# Designing a minibinder against a CARDB domain-containing protein

The target is a CARDB domain-containing protein from Terriglobia.

Target sequence: MNRRRAALLLIAPFSSLAQQQRKQPGLLVEVVEARSERTQGKIVLDGVIRNVGTRSLSKLILLFDLLDADRKTISRRRGSIDQARFEPGDESEFHFFVADHARAVECSIHAEHAGGNEVDVLKPGPYPIN

Starting binder: MMSPILRQFVEVKAKKMGKIVKENPELLPLYLEFLRLFAKYASEEEPFSDEEEERIQAEFIEVFQKFMEENRREKKRRKLRSSSQ

In silico complex, binder last:
């Protein structure tokens, strides 16, 4: 057995390490709670996000990927949290709506800092659109 | 005309800001900016498209975040004034 086949087998048990490699120390948030529902021609997104990193965030932007039944991104929508400044350990609610999309069945949550810097997200989903 | 979901979104934010302004009247100008924006869009008779409502929501979010940031700064200023006495 060559090392390439053994490395491929090891990739599956190291999926958490791959997530850690994409993690930027200090810029990390966690989705504590997320709800999504389809109502009155909109998709409503509500939840709680927490700064679990070590750095303050300002003007955090949430990126909601609407996913189809094959988990392919149909569109990406921009939202925000209630707090303008988001210190380590803080929790903030988010409440947001987007136009409905008939094929959307789930959403996933990503984030960026002002200026487009990526912020790693724990528990990004996908979350069902009920 | 604002959809029920956009109206509810704006009303929830306005109520939160109103409670804060009662305790922090220096934030009144930003609260009035939010309410003027609400009056502007609430006075429209024709329904907004979905794309328009997303843009309108973003306008409200921008003013709301200015308000919340100024509220944070004002709390900091009050603490500094208290500790320097």
């Amino acid at each position: 057995m060559n090392r390439r086949r053994a490395a491929l087998l090891l990739i599956a048990p190291f999926s958490s390490l791959a997530q850690q490699q994409r993690k930027q120390p200090g810029l990390l948030v966690e989705v504590v709670e997320a709800r999504s529902e389809r109502t009155q021609g909109k998709i409503v997104l509500d939840g709680v996000i927490r700064n679990v990193g070590t750095r303050s965030l300002s003007k955090l932007i949430l990126l909601f990927d609407l996913l189809d039944a094959d988990r392919k991104t149909i569109s990406r929508r921009r939202g925000s949290i209630d707090q303008a400044r988001f210190e380590p350990g803080d929790e903030s609610e988010f409440h947001f709506f987007v136009a409905d999309h008939a094929r959307a069945v789930e959403c996933s949550i990503h984030a960026e800092h002002a200026g487009g810097n990526e912020v790693d997200v724990l528990k990004p989903g996908p979350y069902p659109i009920n | 005309m604002m959809s029920p979901i956009l109206r509810q979104f704006v009303e929830v934010k306005a109520k939160k800001m109103g409670k804060i302004v009662k305790e922090n009247p220096e934030l009144l100008p930003l609260y009035l900016e939010f309410l003027r924006l609400f009056a502007k869009y609430a006075s429209e008779e024709e329904p907004f498209s979905d794309e328009e409502e997303e843009r309108i929501q973003a306008e409200f979010i921008e003013v709301f975040q200015k308000f919340m940031e100024e509220n944070r700064r004002e709390k900091k200023r009050r603490k500094l004034r208290s500790s320097s006495q």

All structures and binding effects described here are computed, and none is measured.

## Helix 1 and the target's F97

Trial 1 applies I5V+F9K+E54V+Q65N to the binder. In helix 1, I5 lies against target Q40, K42, V44 and F97, and F9 against F97. In helix 3, E54 forms a salt bridge with target R77, touches V98 and hydrogen-bonds to the A99 backbone, while Q65 bonds to the I81 backbone. Predicted binding diminishes sharply, and the complex cannot be modelled reliably. Losing both an aromatic contact and a salt bridge is a plausible cause.

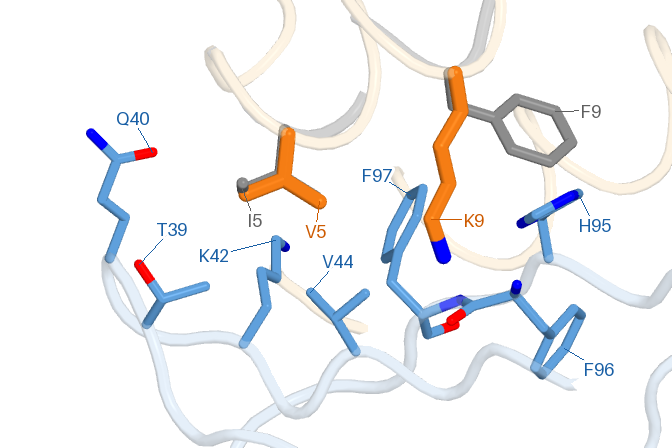
I5V and F9K, overlaid on the earlier pose near target V44 and F97, with old side chains gray, new ones orange and target residues blue. These views use one predicted model apiece and draw its polar contacts as dashes; a bond that most other predictions lack is treated as absent in the text.

Trial 2, I5S+K13E+R72Y, alters I5 again, along with K13, which pairs with target D82, and R72, which lies against target R85. The set is predicted to diminish binding greatly, leaving no dependable pose. Serine offers little nonpolar surface, and E13 would probably repel target D82.

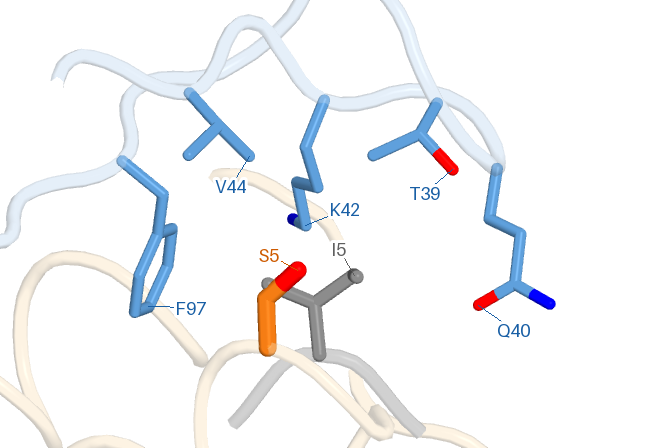
I5S beside target K42, V44 and F97.

Trial 3, I5V+V10L, shortens I5 and enlarges V10, which has no stable target contact. The pair is predicted to boost binding and becomes the running best. V5 keeps target K42 and F97, while L10 stays out of contact. Binder P4 gains target Q40, and F9 gains H95, so helix 1 may sit more favorably. Valine alone seems unlikely to explain trial 1.

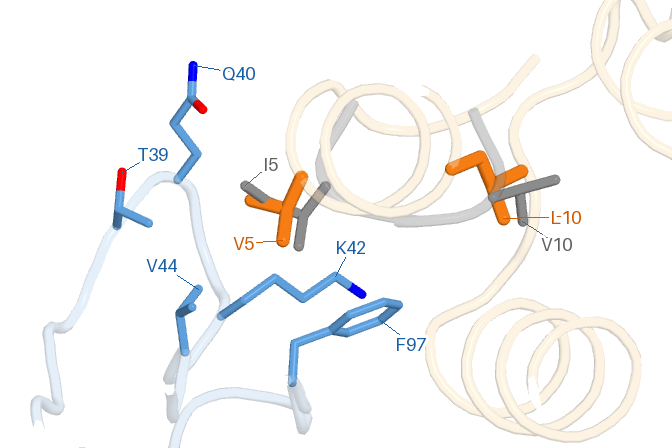
I5V and V10L, with target Q40, K42 and F97.

## Helix 3 and the surface from K42 to E87

Trial 4 introduces Q8R+V12I+I61S+Q65L. Q8 and V12 make no lasting contact, I61 now only grazes target S80 and F96, and Q65 bonds to the target's I81 backbone. A boost in predicted binding carries all four forward. R8 hydrogen-bonds to target Q40, I12 brushes H95, S61 brushes S80, and L65 rests on Q83. Binder V5 also reaches target V44. Broader coverage may account for the gain, though no mutation is isolated.

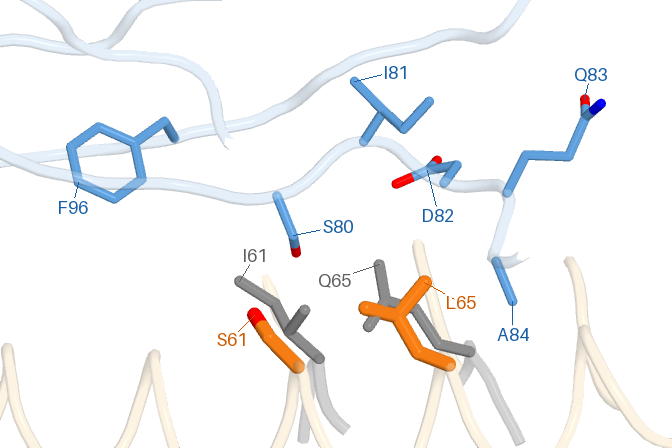
Q65L and I61S beside target S80, I81, Q83 and F96.

Trial 5 is D50N+R55K+R72Y. D50 pairs with target K42 and touches A99, R55 has no steady partner, and R72 sits near the like charge of target R85. This combination is predicted to boost binding and is adopted as the running best. N50 hydrogen-bonds to target K42 and retains A99, while K55 remains unengaged. Y72 lies against target R85 and hydrogen-bonds to E87, probably relieving repulsion.

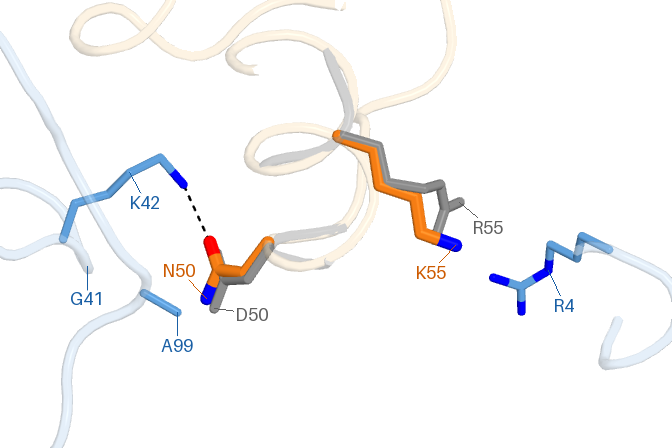
D50N and R55K, with the binders superimposed near target K42 and A99.

Trial 6, I12A+E54D, shortens two side chains: I12, now resting on target H95, and E54, which holds target R77 and the A99 backbone. Modelled binding diminishes steeply, and no trustworthy pose emerges. Aspartate keeps the charge but may lack the reach, and alanine would cover less of target H95.

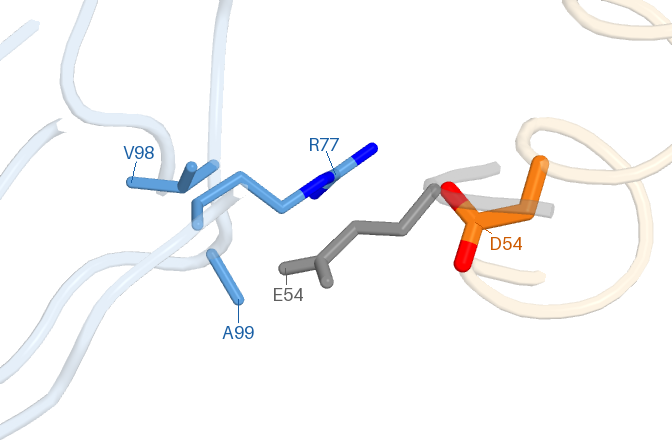
E54D beside target R77, V98 and A99.

## The acidic patch and the neighboring strands

Trial 7 makes P4V+K16R. P4 touches target Q40, and K16 forms salt bridges with target D82 and E93. The pair is predicted to diminish binding severely. V4 retains target Q40, but R16 only skims the acids. Arginine may fit poorly here, or replacing proline may disturb the start of helix 1.

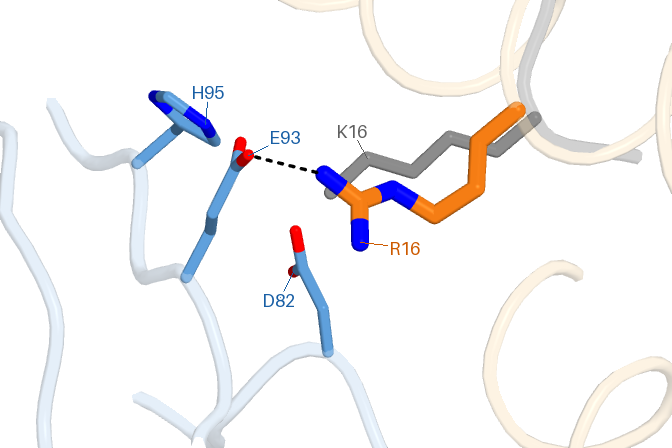
K16R beside target D82, E93 and H95.

Trial 8 combines R8Y+F9N+K55R+L65R. In the running best, R8 pairs with target D46, F9 contacts H95 and F97, and L65 touches A84, while K55 is free. The prediction is greatly diminished binding, with no credible placement. Removing a salt bridge and two nonpolar side chains together probably costs too much.

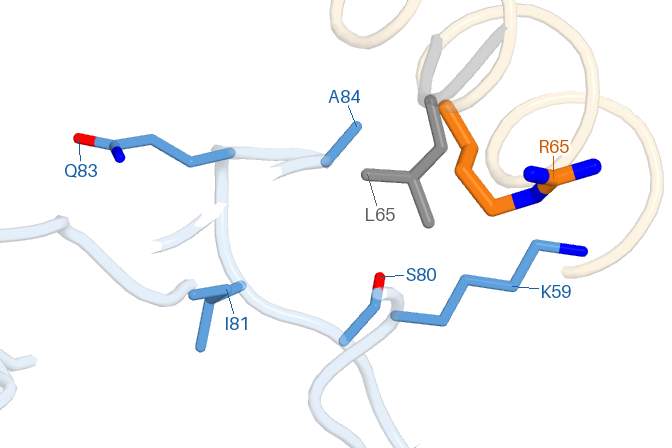
L65R, overlaid on the earlier pose near target S80, Q83 and A84.

Trial 9, K16V+K55E, replaces the lysine bridging target D82 and E93 and reverses the charge of the unengaged K55. Predicted binding diminishes, though less than in trial 7. Neither new residue holds a contact, and target V44 and A84 lose their binder partners. The missing salt bridges likely matter, but this milder result suggests they do not fully explain trial 7.

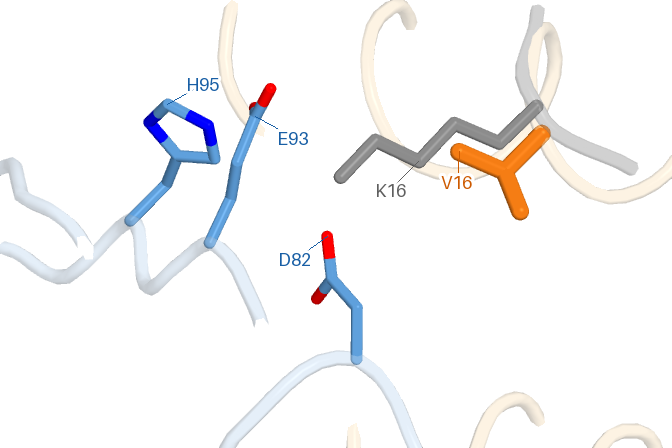
K16V beside target D82, E93 and H95.

Trial 10 tests K16R+Q57Y+Y72E. Besides K16 at the acidic patch, it alters Q57, which touches target F96 and F97 and bonds to the F97 backbone, and Y72, beside target R85 and E87. Binding is predicted to diminish heavily. R16 contacts target D82 without a salt bridge, Y57 bonds to the H95 backbone instead, and E72 touches R85 but loses E87. The new contacts apparently cannot replace the original polar ones.

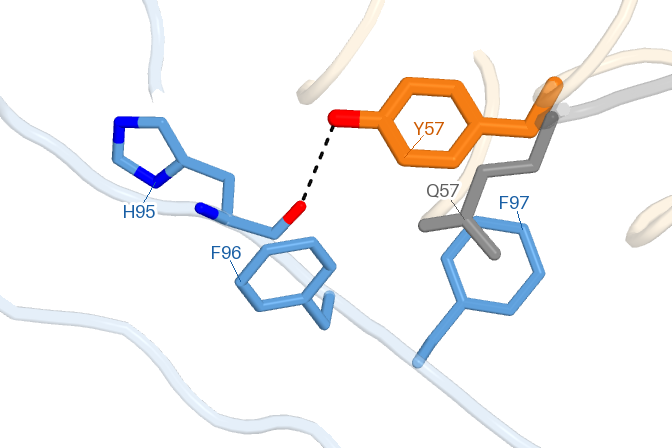
Q57Y beside target H95, F96 and F97.

Trial 11 is V5H+S61I+L65F. V5 nestles among target K42, V44 and F97, S61 grazes S80, and L65 touches A84. These larger side chains are predicted to diminish binding markedly. H5 adds a bond to the target's T39 backbone, I61 reaches F96, and F65 moves to S80. However, binder P4 loses target Q40, F9 loses H95, and K16 loses its D82 salt bridge, suggesting that the bulk displaces helix 1.

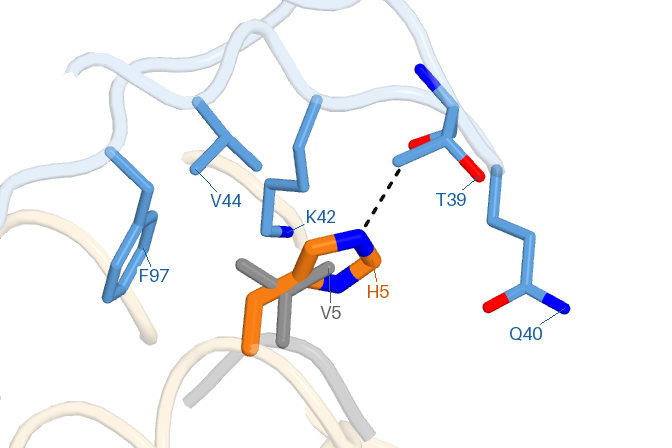
V5H beside target T39, K42, V44 and F97.

Trial 12 applies L6V+E54F+K55R+M68Y. L6 touches target F97, E54 holds R77 and the A99 backbone, K55 is free, and M68 skims D82 and A84. The outcome is far weaker predicted binding. V6 keeps target F97, F54 covers F97 through A99, and Y68 meets D82 and Q83, while R55 stays free. The salt bridges of binder E54 and K16 disappear, and the added packing probably cannot compensate.

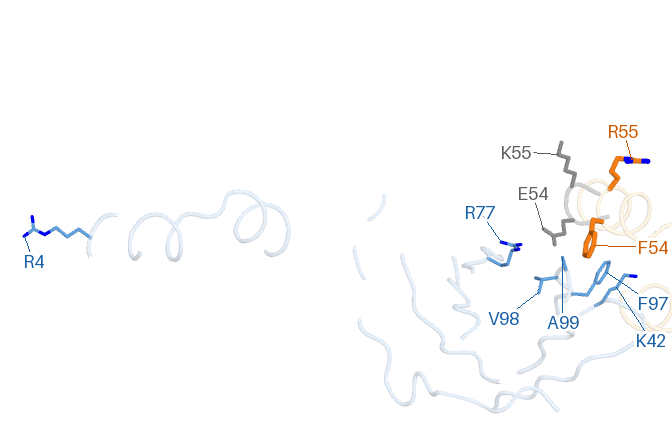
E54F and K55R, with target R77, F97, V98 and A99.

## The edges of the interface and the target's aromatic strand

Trial 13, P4E+I12R+Y72R, changes the residues lying against target Q40, H95 and R85, respectively. Together they are predicted to diminish binding drastically. E4 scarcely reaches target Q40, while R12 keeps H95 and pairs with D82 and E93. R72 again faces the positive target R85, and binder R8 loses target D46, which may outweigh the new salt bridges.

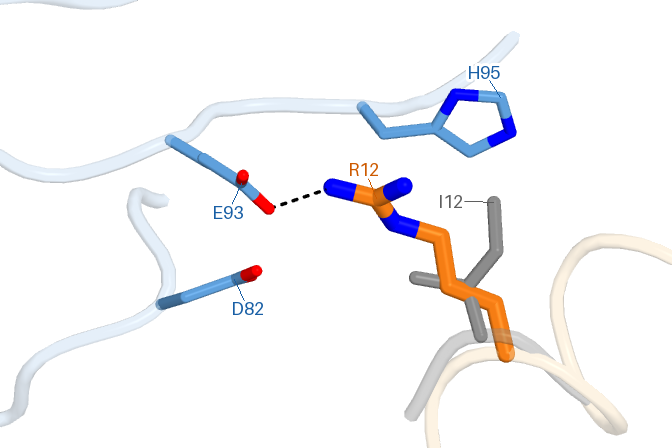
I12R beside target D82, E93 and H95.

Trial 14 pairs K55E+Q57V. K55 has no steady partner, whereas Q57 engages target F96 and F97. Computed binding is plainly diminished. E55 makes no contact, V57 keeps only its packing against target F97, and binder E54 loses its bond to the A99 backbone. Losing these backbone bonds is a likely cause, although K55E, shared with trial 9, may contribute.

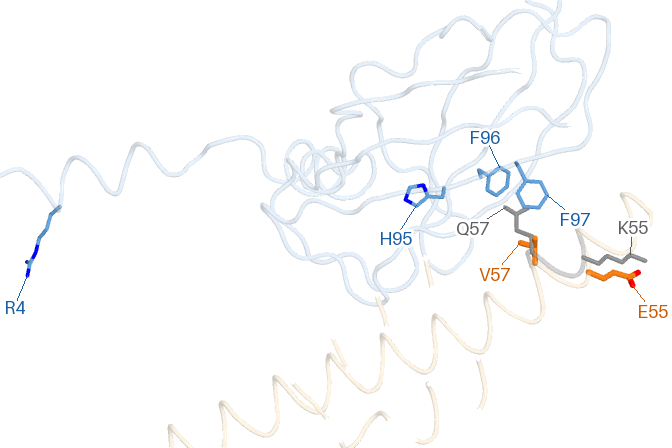
Q57V and K55E, with target H95, F96 and F97.

Trial 15 introduces S3A+V5I+E69W. S3, in a binder loop, brushes target K42, V5 touches K42, V44 and F97, and E69 now pairs with R85. The variant is predicted to diminish binding strongly. A3 loses contact, I5 trades target V44 for T39, and W69 lies against target S58 and A84. The R85 salt bridge goes, as do binder contacts with target E87, E93 and F96, so tryptophan may shift the binder.

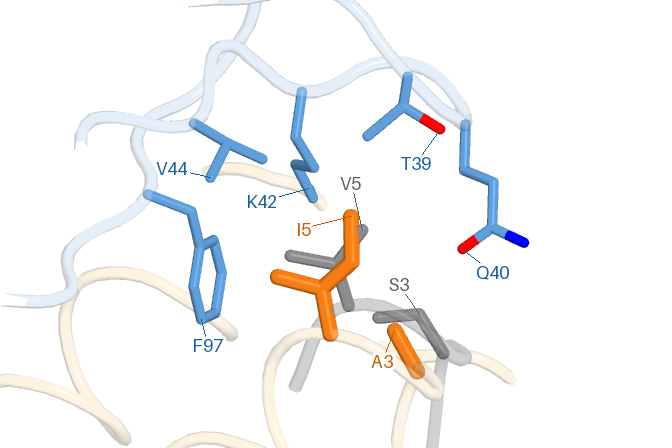
V5I and S3A beside target T39, K42, V44 and F97.

Trial 16 is V5F+N50I+F64Y. V5 occupies its site by target F97, N50 bonds to K42 and touches A99, and F64 rests on D82. A large drop in binding is predicted, and the pose becomes uncertain. Phenylalanine may crowd position 5, and isoleucine cannot supply the side-chain hydrogen bond to target K42.

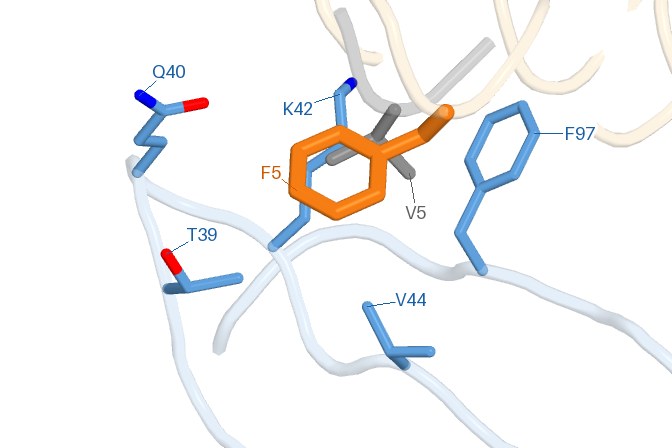
V5F beside target K42, V44 and F97.

Trial 17 combines L32E+R36K+F60M+Y72H. L32 and R36, in helix 2, have no stable target contact, nor does F60, while Y72 engages target R85 and E87. Predicted binding is essentially unchanged, and the running best stands. Of the new residues, only H72 holds a contact, keeping target R85 without bonding to E87. That bond therefore seems dispensable.

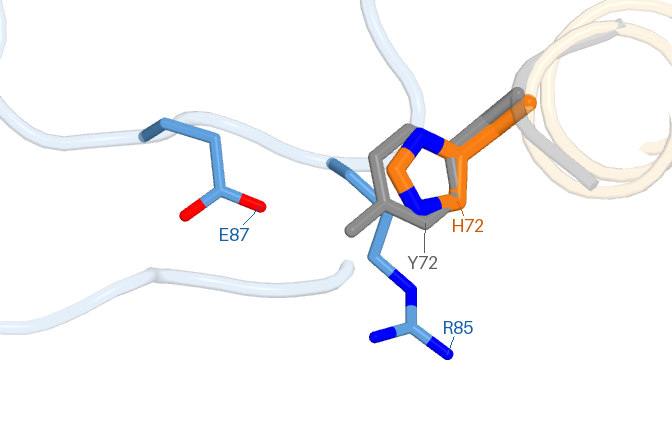
Y72H beside target R85 and E87.

## What the target wants from a binder

The best design overall comes from trial 5 and carries I5V+Q8R+V10L+V12I+D50N+R55K+I61S+Q65L+R72Y. Its interface is modelled with confidence, and it is predicted to bind far better than the start.

Best design: MMSPVLRRFLEIKAKKMGKIVKENPELLPLYLEFLRLFAKYASEEEPFSNEEEEKIQAEFSEVFLKFMEENYREKKRRKLRSSSQ

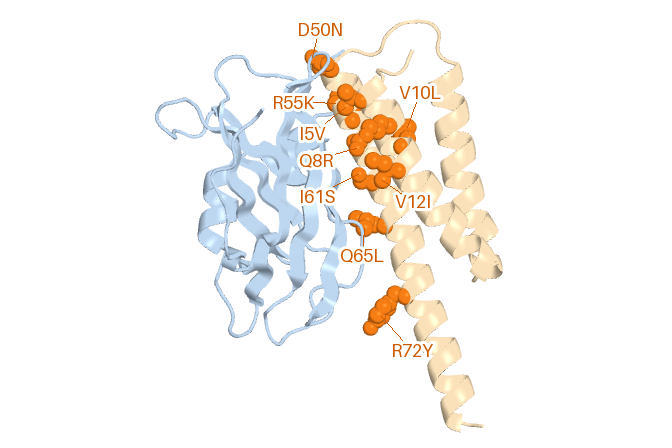
The final complex, with the target pale blue, the binder pale orange and side chains that differ from the start as orange spheres.

Because every trial combines mutations, preferences at single positions remain inferences. The predictions favor nonpolar cover for target V44, H95 and F97, supplied by a compact V5 together with L6, F9 and I12. Around this patch they favor complementary charges: binder R8 for target D46, K13 and K16 for the D82 and E93 patch, E53 for K42, E54 for R77, and E69 for R85.

Along helix 3, the predictions favor E54 and Q57 bonding to the target backbone, a polar N50 beside target K42, F64 and L65 against the target's D82 to A84 loop, and a neutral ring at position 72 against target R85. They disfavor bulk at binder position 5, losing the ring at 9, replacing K16, E54 or Q57, and a positive charge at 72. New contacts rarely seem to repay the loss of established salt bridges and backbone hydrogen bonds.